# Interface changes in a minibinder against a HAD hydrolase

The starting design was a helical, 76-residue minibinder modelled against a HAD hydrolase of family IA, variant 3.

Target sequence: MNIKELVTGYDTVIFDLGGVVLDLHYEATIEAFQKLGSEHFDELYSQALQTDLFDRYETGRISSLHFINKVKELLPGSVSPNEVVAAWNAMIKTFRPEKLILLEQLLNTHTTALLSNTNDLHMTYVRRKLKEISEKELEDYFHYTFLSHELKMRKPYKETFLHVCEQMKVKPDRVLFIDDSRQHIEGAKEAGINAFLFPQNQPF

Starting binder: MESLQQFIEENFPFVKDPYEKMALYQLVKRNLDKTLEEIKEYVRKVFGDNPSKLAKILENITPEQIEKLKEFVRSR

The predicted pose of the binder on its target:
Amino acid sequence: MNIKELVTGYDTVIFDLGGVVLDLHYEATIEAFQKLGSEHFDELYSQALQTDLFDRYETGRISSLHFINKVKELLPGSVSPNEVVAAWNAMIKTFRPEKLILLEQLLNTHTTALLSNTNDLHMTYVRRKLKEISEKELEDYFHYTFLSHELKMRKPYKETFLHVCEQMKVKPDRVLFIDDSRQHIEGAKEAGINAFLFPQNQPF
Amino acid sequence: MESLQQFIEENFPFVKDPYEKMALYQLVKRNLDKTLEEIKEYVRKVFGDNPSKLAKILENITPEQIEKLKEFVRSR
Repeated sequence: MNIKELVTGYDTVIFDLGGVVLDLHYEATIEAFQKLGSEHFDELYSQALQTDLFDRYETGRISSLHFINKVKELLPGSVSPNEVVAAWNAMIKTFRPEKLILLEQLLNTHTTALLSNTNDLHMTYVRRKLKEISEKELEDYFHYTFLSHELKMRKPYKETFLHVCEQMKVKPDRVLFIDDSRQHIEGAKEAGINAFLFPQNQPF
Repeated sequence: MESLQQFIEENFPFVKDPYEKMALYQLVKRNLDKTLEEIKEYVRKVFGDNPSKLAKILENITPEQIEKLKEFVRSR
């Protein structure tokens, strides 16, 4: 069942960004950081996880400058801020024009939203990637755009899904949520939202 | 085709944080020739006596799960 057929049963559709609207490749970021700090790679992830560095950044509790500086502390001293940002963004690939066309069409037939676990560095790069193929801003493709670092909340927590429904003034049971993460799908279902597990980076 | 995210979610559902998923993948990638017990010992040596999130994750992983992850890593 393709997305166009699937959405006809619902009044409101919430889309994930990465792996759904935008192609994503986590391994590219893993490999990029490994190349920057091969001797210290295990230490980087361990210390970042121990201090909840990524979670704090994804929920807007620390700035991009603070994040870059913390990551740099865990890499060789020769590594520049720009190299950190490039490695961080390496996982972000491309938008597909045909997906953007469908999103534009859905603005006329549905209430649509974006709900993304993200951060300012990723979003700056995502917007640049979009400009390569579109004159529109990301927010022009949806009636609502919800970004975790601005919400100070993230998927998969039930509270995040309920908050988004409240902001849109919609009942969860009339909503379809499309995401490539099983854990996000389960969180949406716990909130009473209909959910579809999307195969990552596939066409609509 | 299975992404890293979907593979970890399916086979290691207790690993919920995407950065923990990335860390687990990389740990196994660097230690393909080691048993689960050897990987646990490596983590203890690198991170000391303080329980790390990665060490806690490893305590919940079976030998069968680690071998499945190794196969996934090798296929990439």

All structures and binding effects described here were computed, not measured.

The binder's first helix lay against target Y26, E27 and the stretch from D180 to Q183. Its second helix covered a largely nonpolar surface that included target Y26, I30, Y45, L49, F54 and W88. The third helix and the start of the fourth met a more polar edge, from target D42 to D52. Each mutant was made from the running best and compared with it.

## 1. S3->Q + K53->Y

Binder S3 rested against target Q200, while binder K53 formed a salt bridge with target D52 and a hydrogen bond to the target L49 backbone. Predicted affinity fell sharply, and the starting design was retained. The mutant could not be placed reliably on the target. Losing the charge pair may have mattered, but neither change was tested alone.

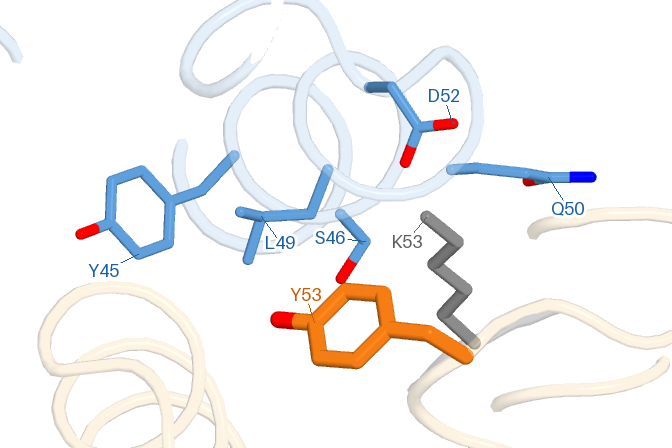
K53->Y near target L49, Q50 and D52, with the old side chain gray, the new one orange and target residues blue. Each close-up shows one of several predicted models, with close polar atoms joined by dashes; the discussion ignores those that don't recur across predictions.

## 2. E10->Q + Y19->R + M22->I + R76->D

Binder E10 and R76 paired with target R182 and E27, respectively. Binder Y19 touched target F54, W88 and E58, and binder M22 sat among target Y26, T29, I30 and Y45. The mutant came out far behind in the prediction and was dropped. Its binding geometry was uncertain; disrupted charge pairs and poorer nonpolar packing were both plausible causes.

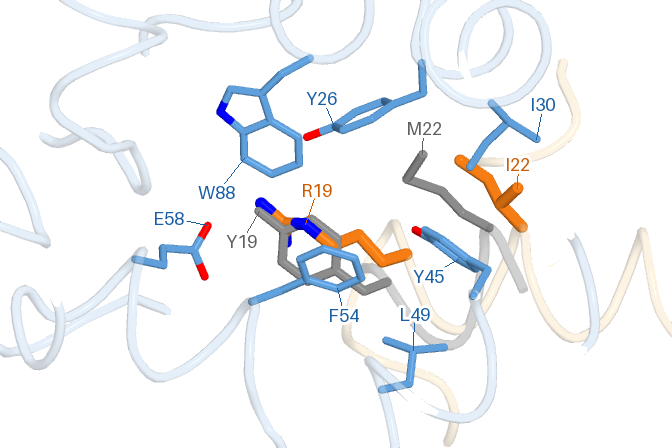
Y19->R and M22->I among target Y26, I30, Y45, F54 and W88.

## 3. E10->R + Y19->I + A23->G + Q26->E

Binder E10 paired with target R182, and binder Y19 met target F54, W88 and E58. Binder A23 touched target Y45, while binder Q26 contacted target I30, Q34 and F41. A large predicted loss ruled this set out. No dependable arrangement emerged. Arginine could have repelled target R182 and glycine could have loosened the helix, but the effects were not separable.

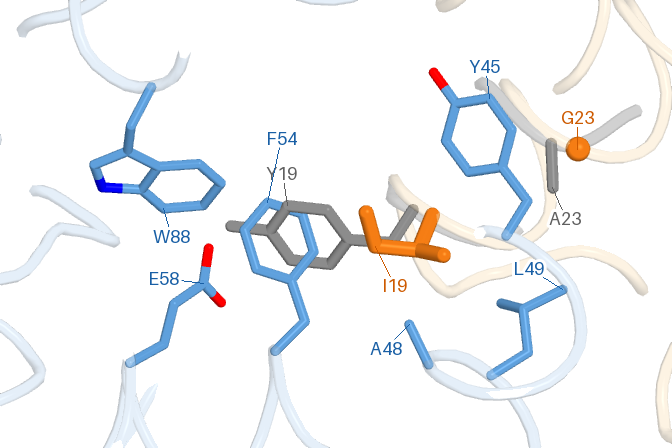
Y19->I and A23->G beside target Y45, L49, F54 and W88.

## 4. V46->I + F47->H

In the binder's third helix, V46 had no persistent partner and F47 leaned on target S46. Predicted affinity rose, and this mutant became the running best. Binder I46 reached target E43, while binder H47 hydrogen-bonded to target S46 and touched target Q47 and Q50. Extra reach and a polar ring probably suited this edge, although the first helix lost some hydrogen bonds.

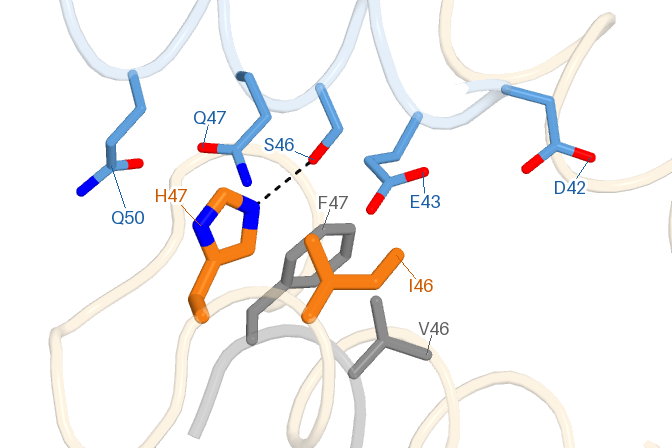
V46->I and F47->H facing target E43, S46, Q47 and Q50.

## 5. K21->M

In the running best, K21 of the binder's second helix made no lasting target contact. The change was predicted to stabilize the complex and was kept. Binder M21 settled against target Y26, as did binder P18. A flexible, uncharged side chain likely covered that aromatic ring better than lysine had.

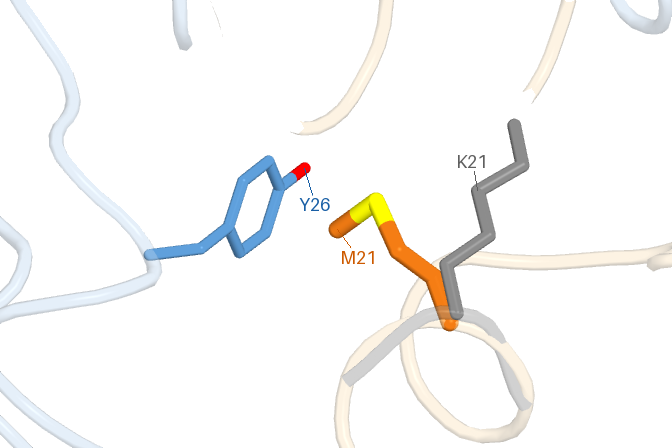
K21->M next to target Y26.

## 6. E9->Q

E9, in the binder's first helix, lay against target S181 and R182, hydrogen-bonding to the serine and to the arginine's backbone. Predicted affinity was essentially unchanged, so E9 stayed. Glutamine preserved the packing and bonded to the backbones of target D180 and R182, suggesting that the negative charge was dispensable.

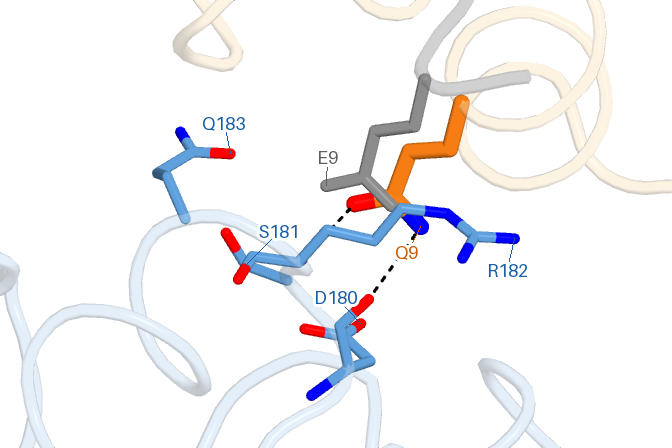
E9->Q alongside target D180, S181 and R182.

## 7. E9->D

This change shortened binder E9, the neighbor of target S181 and R182, while preserving its charge. The mutant came out about level in the prediction and was not adopted. Aspartate held on to target R182 but lost target S181, implying that the serine contact contributed little.

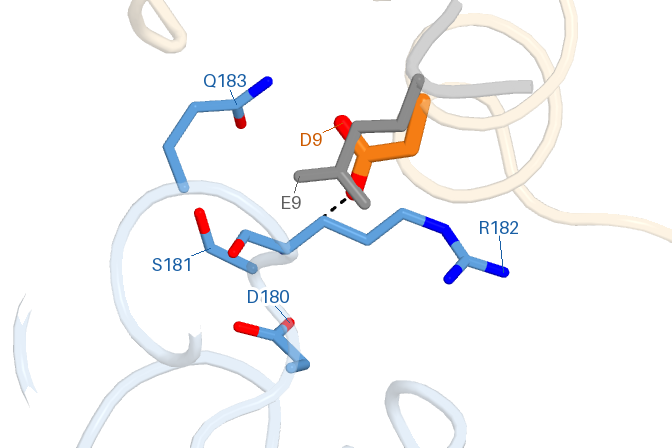
E9->D near target S181, R182 and Q183.

## 8. S3->A + Y19->H + M21->V + K53->D

Binder S3 hydrogen-bonded to target Q200, binder Y19 met target F54 and E58, and binder M21 covered target Y26. Binder K53 contacted target L49, Q50 and D52. Together the changes were predicted to destabilize the complex severely, and none was kept. The model found no trustworthy placement. Aspartate may have repelled target D52, and the smaller side chains may have left nonpolar surface uncovered.

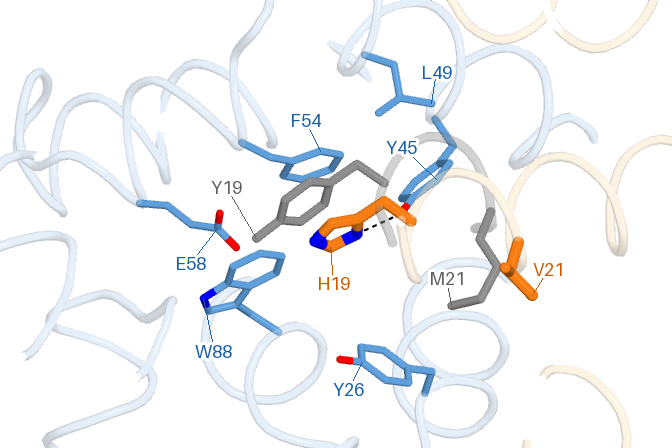
Y19->H and M21->V with target Y26, F54, E58 and W88.

## 9. Q6->D + E9->Q + R30->K + L54->M

Binder Q6 lacked a regular partner, and binder E9 met target S181 and R182. Binder R30 touched target Q34 and paired with target D42, while binder L54 rested on target S46. The result was a predicted gain, and all four changes were carried forward.

Binder D6 hydrogen-bonded to the target backbone at Q200, binder Q9 at D180 and R182, and binder K30 at E39. The lysine preserved the salt bridge, whereas binder M54 only grazed target S46. The added backbone bonds may have helped. Since E9->Q alone had been neutral, the gain probably required at least one of the other changes.

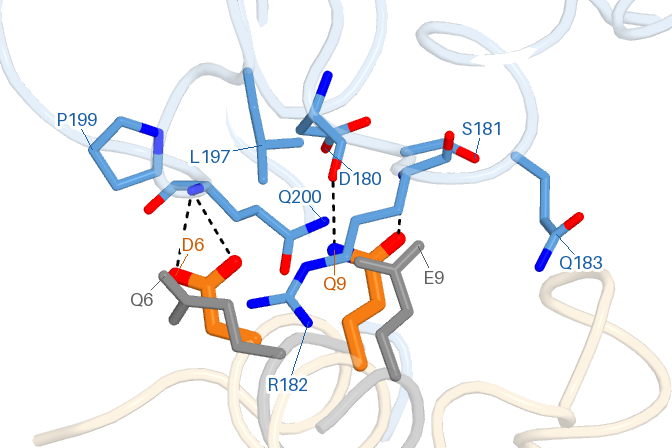
Q6->D and E9->Q near target D180, S181, R182 and Q200.

## 10. S52->A

Binder S52, in the loop before the fourth helix, made only glancing contact with target Q50. The prediction showed no appreciable difference, and serine was retained. Alanine was equally peripheral, so the hydroxyl apparently added little.

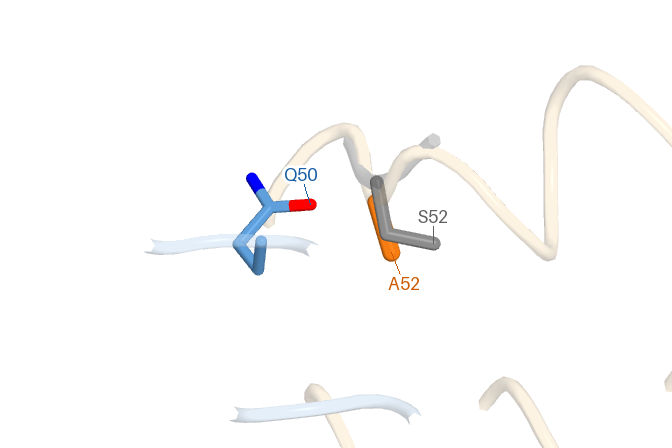
S52->A beside target Q50.

## 11. Y42->R

Y42, in the binder's third helix, hydrogen-bonded to target D42 and E43. The mutant came out ahead in the prediction and became the running best. Arginine formed salt bridges with both acids, and binder Q26 gained bonds to the target backbone at F41 and Y45. Better charge complementarity likely outweighed the loss of binder K30's salt bridge to target D42.

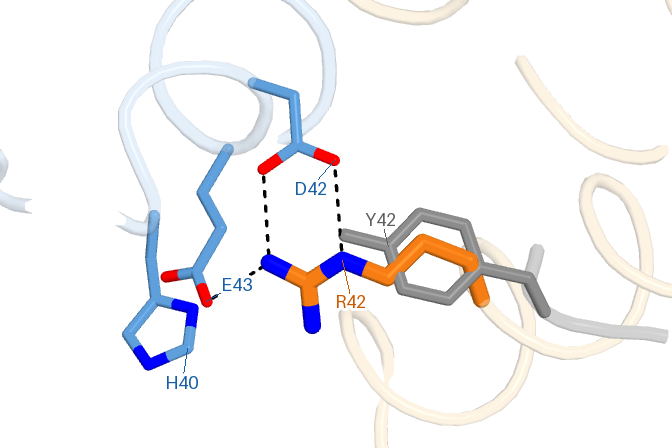
Y42->R facing target H40, D42 and E43.

## 12. I46->T

Binder I46 lay across target E43 and Q47. With threonine there, predicted affinity fell, and isoleucine stayed. Threonine added a hydrogen bond to target E43 but lost target Q47, and binder Q26 lost packing against target F41 and Y45. The new bond apparently could not make up for the reduced packing.

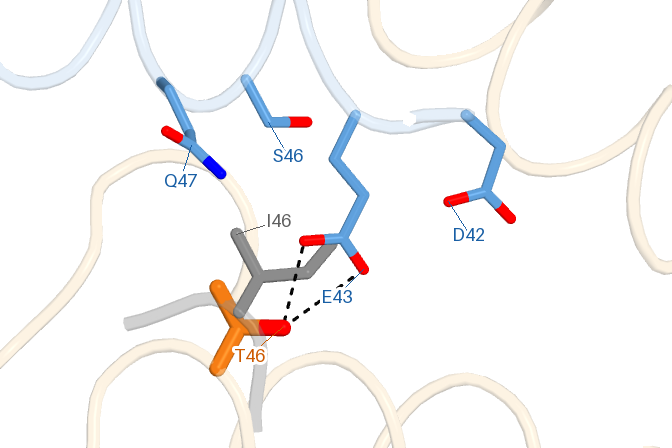
I46->T near target E43, S46 and Q47.

## 13. Q5->H + Q9->Y

Binder Q5 touched target Y26 and Q200 and hydrogen-bonded to target D180, while binder Q9 bonded to the target backbone at D180 and R182. The predicted loss was large, and the pair was discarded. Both rings still touched the target, and the tyrosine's backbone bonded to target R182, but the glutamines' side-chain hydrogen bonds were gone. This polar site probably favored the amides, although either change could have dominated.

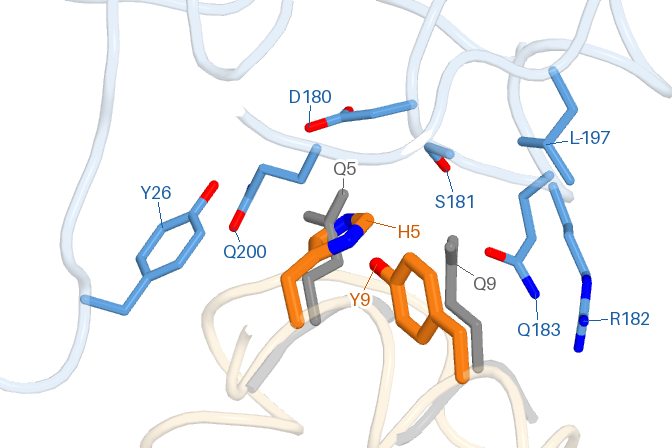
Q5->H and Q9->Y among target Y26, D180, S181, R182 and Q200.

## 14. E10->K + I46->A

Binder E10 formed a salt bridge with target R182, and binder I46 touched target E43 and Q47. This mutant fell behind in the prediction and was set aside. Lysine found no stable partner, alanine reached only target E43, and binder R42 lost its bridge to that acid. Charge reversal, reduced packing or both could have been responsible.

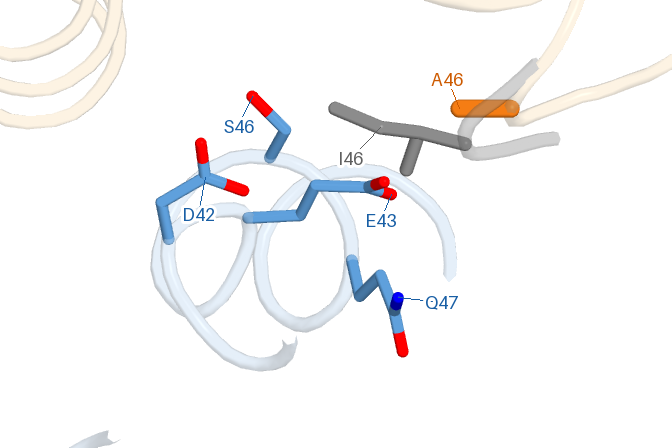
I46->A beside target E43 and Q47.

## 15. I46->R

Binder I46, against target E43 and Q47, was replaced with a long, positively charged residue. The change was predicted to destabilize the complex and was not kept. Arginine formed salt bridges with target D42 and E43 but gave up target Q47, and binder H47 lost its hydrogen bond to target S46. With binder R42 already engaging those acids, more charge may have been worth less than isoleucine's fit.

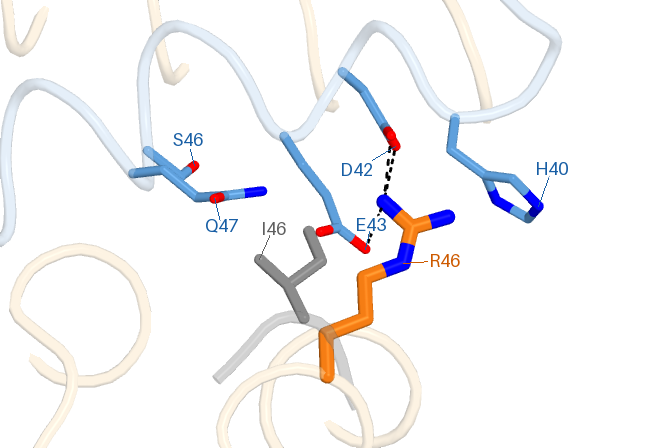
I46->R near target D42, E43, S46 and Q47.

## 16. Y25->H

Y25, in the binder's second helix, rested against target E27 and I30. Predicted affinity hardly moved, and tyrosine remained. Histidine touched only target I30, suggesting that a smaller ring sufficed here.

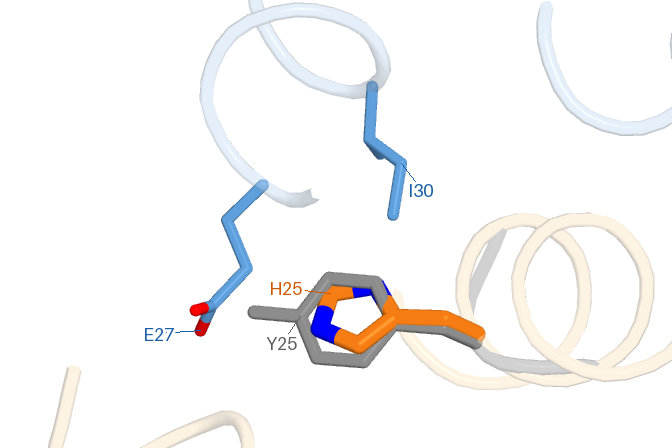
Y25->H alongside target E27 and I30.

## The final design and what the predictions favor

Mutant 11 was the best overall. It carried Q6->D + E9->Q + K21->M + R30->K + Y42->R + V46->I + F47->H + L54->M and came out far ahead of the starting design in the prediction, with a confidently modelled interface.

Final binder: MESLQDFIQENFPFVKDPYEMMALYQLVKKNLDKTLEEIKERVRKIHGDNPSKMAKILENITPEQIEKLKEFVRSR

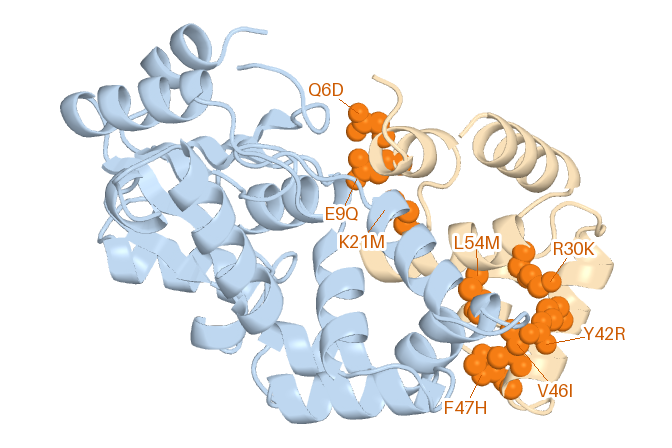
The final complex, with the target pale blue, the binder pale orange and side chains that differ from the start as orange spheres.

The predictions favor a nonpolar center on the binder's second helix. Methionine at binder position 21, against target Y26, has direct support from a single change. Binder Y19, against target F54 and W88, and binder M22 and A23, against target Y45, also appear worth preserving, although they were altered only in groups.

Along the polar edge, the predictions favor arginine at binder position 42, opposite target D42 and E43. Next to it, binder position 46 does better with isoleucine than with threonine or arginine, and histidine at binder position 47 offers a hydrogen bond to target S46. On the first helix, the favored combination is binder Q5, D6 and Q9, whose polar side chains bond to the target backbone. Binder positions 9, 25 and 52 tolerate modest substitutions.

The predicted losses argue against placing rings at both binder positions 5 and 9. Less directly, they argue against breaking the salt bridges from binder E10, K53 and R76 to target R182, D52 and E27, respectively. They also caution against adding a hydrogen bond or salt bridge at the expense of existing packing.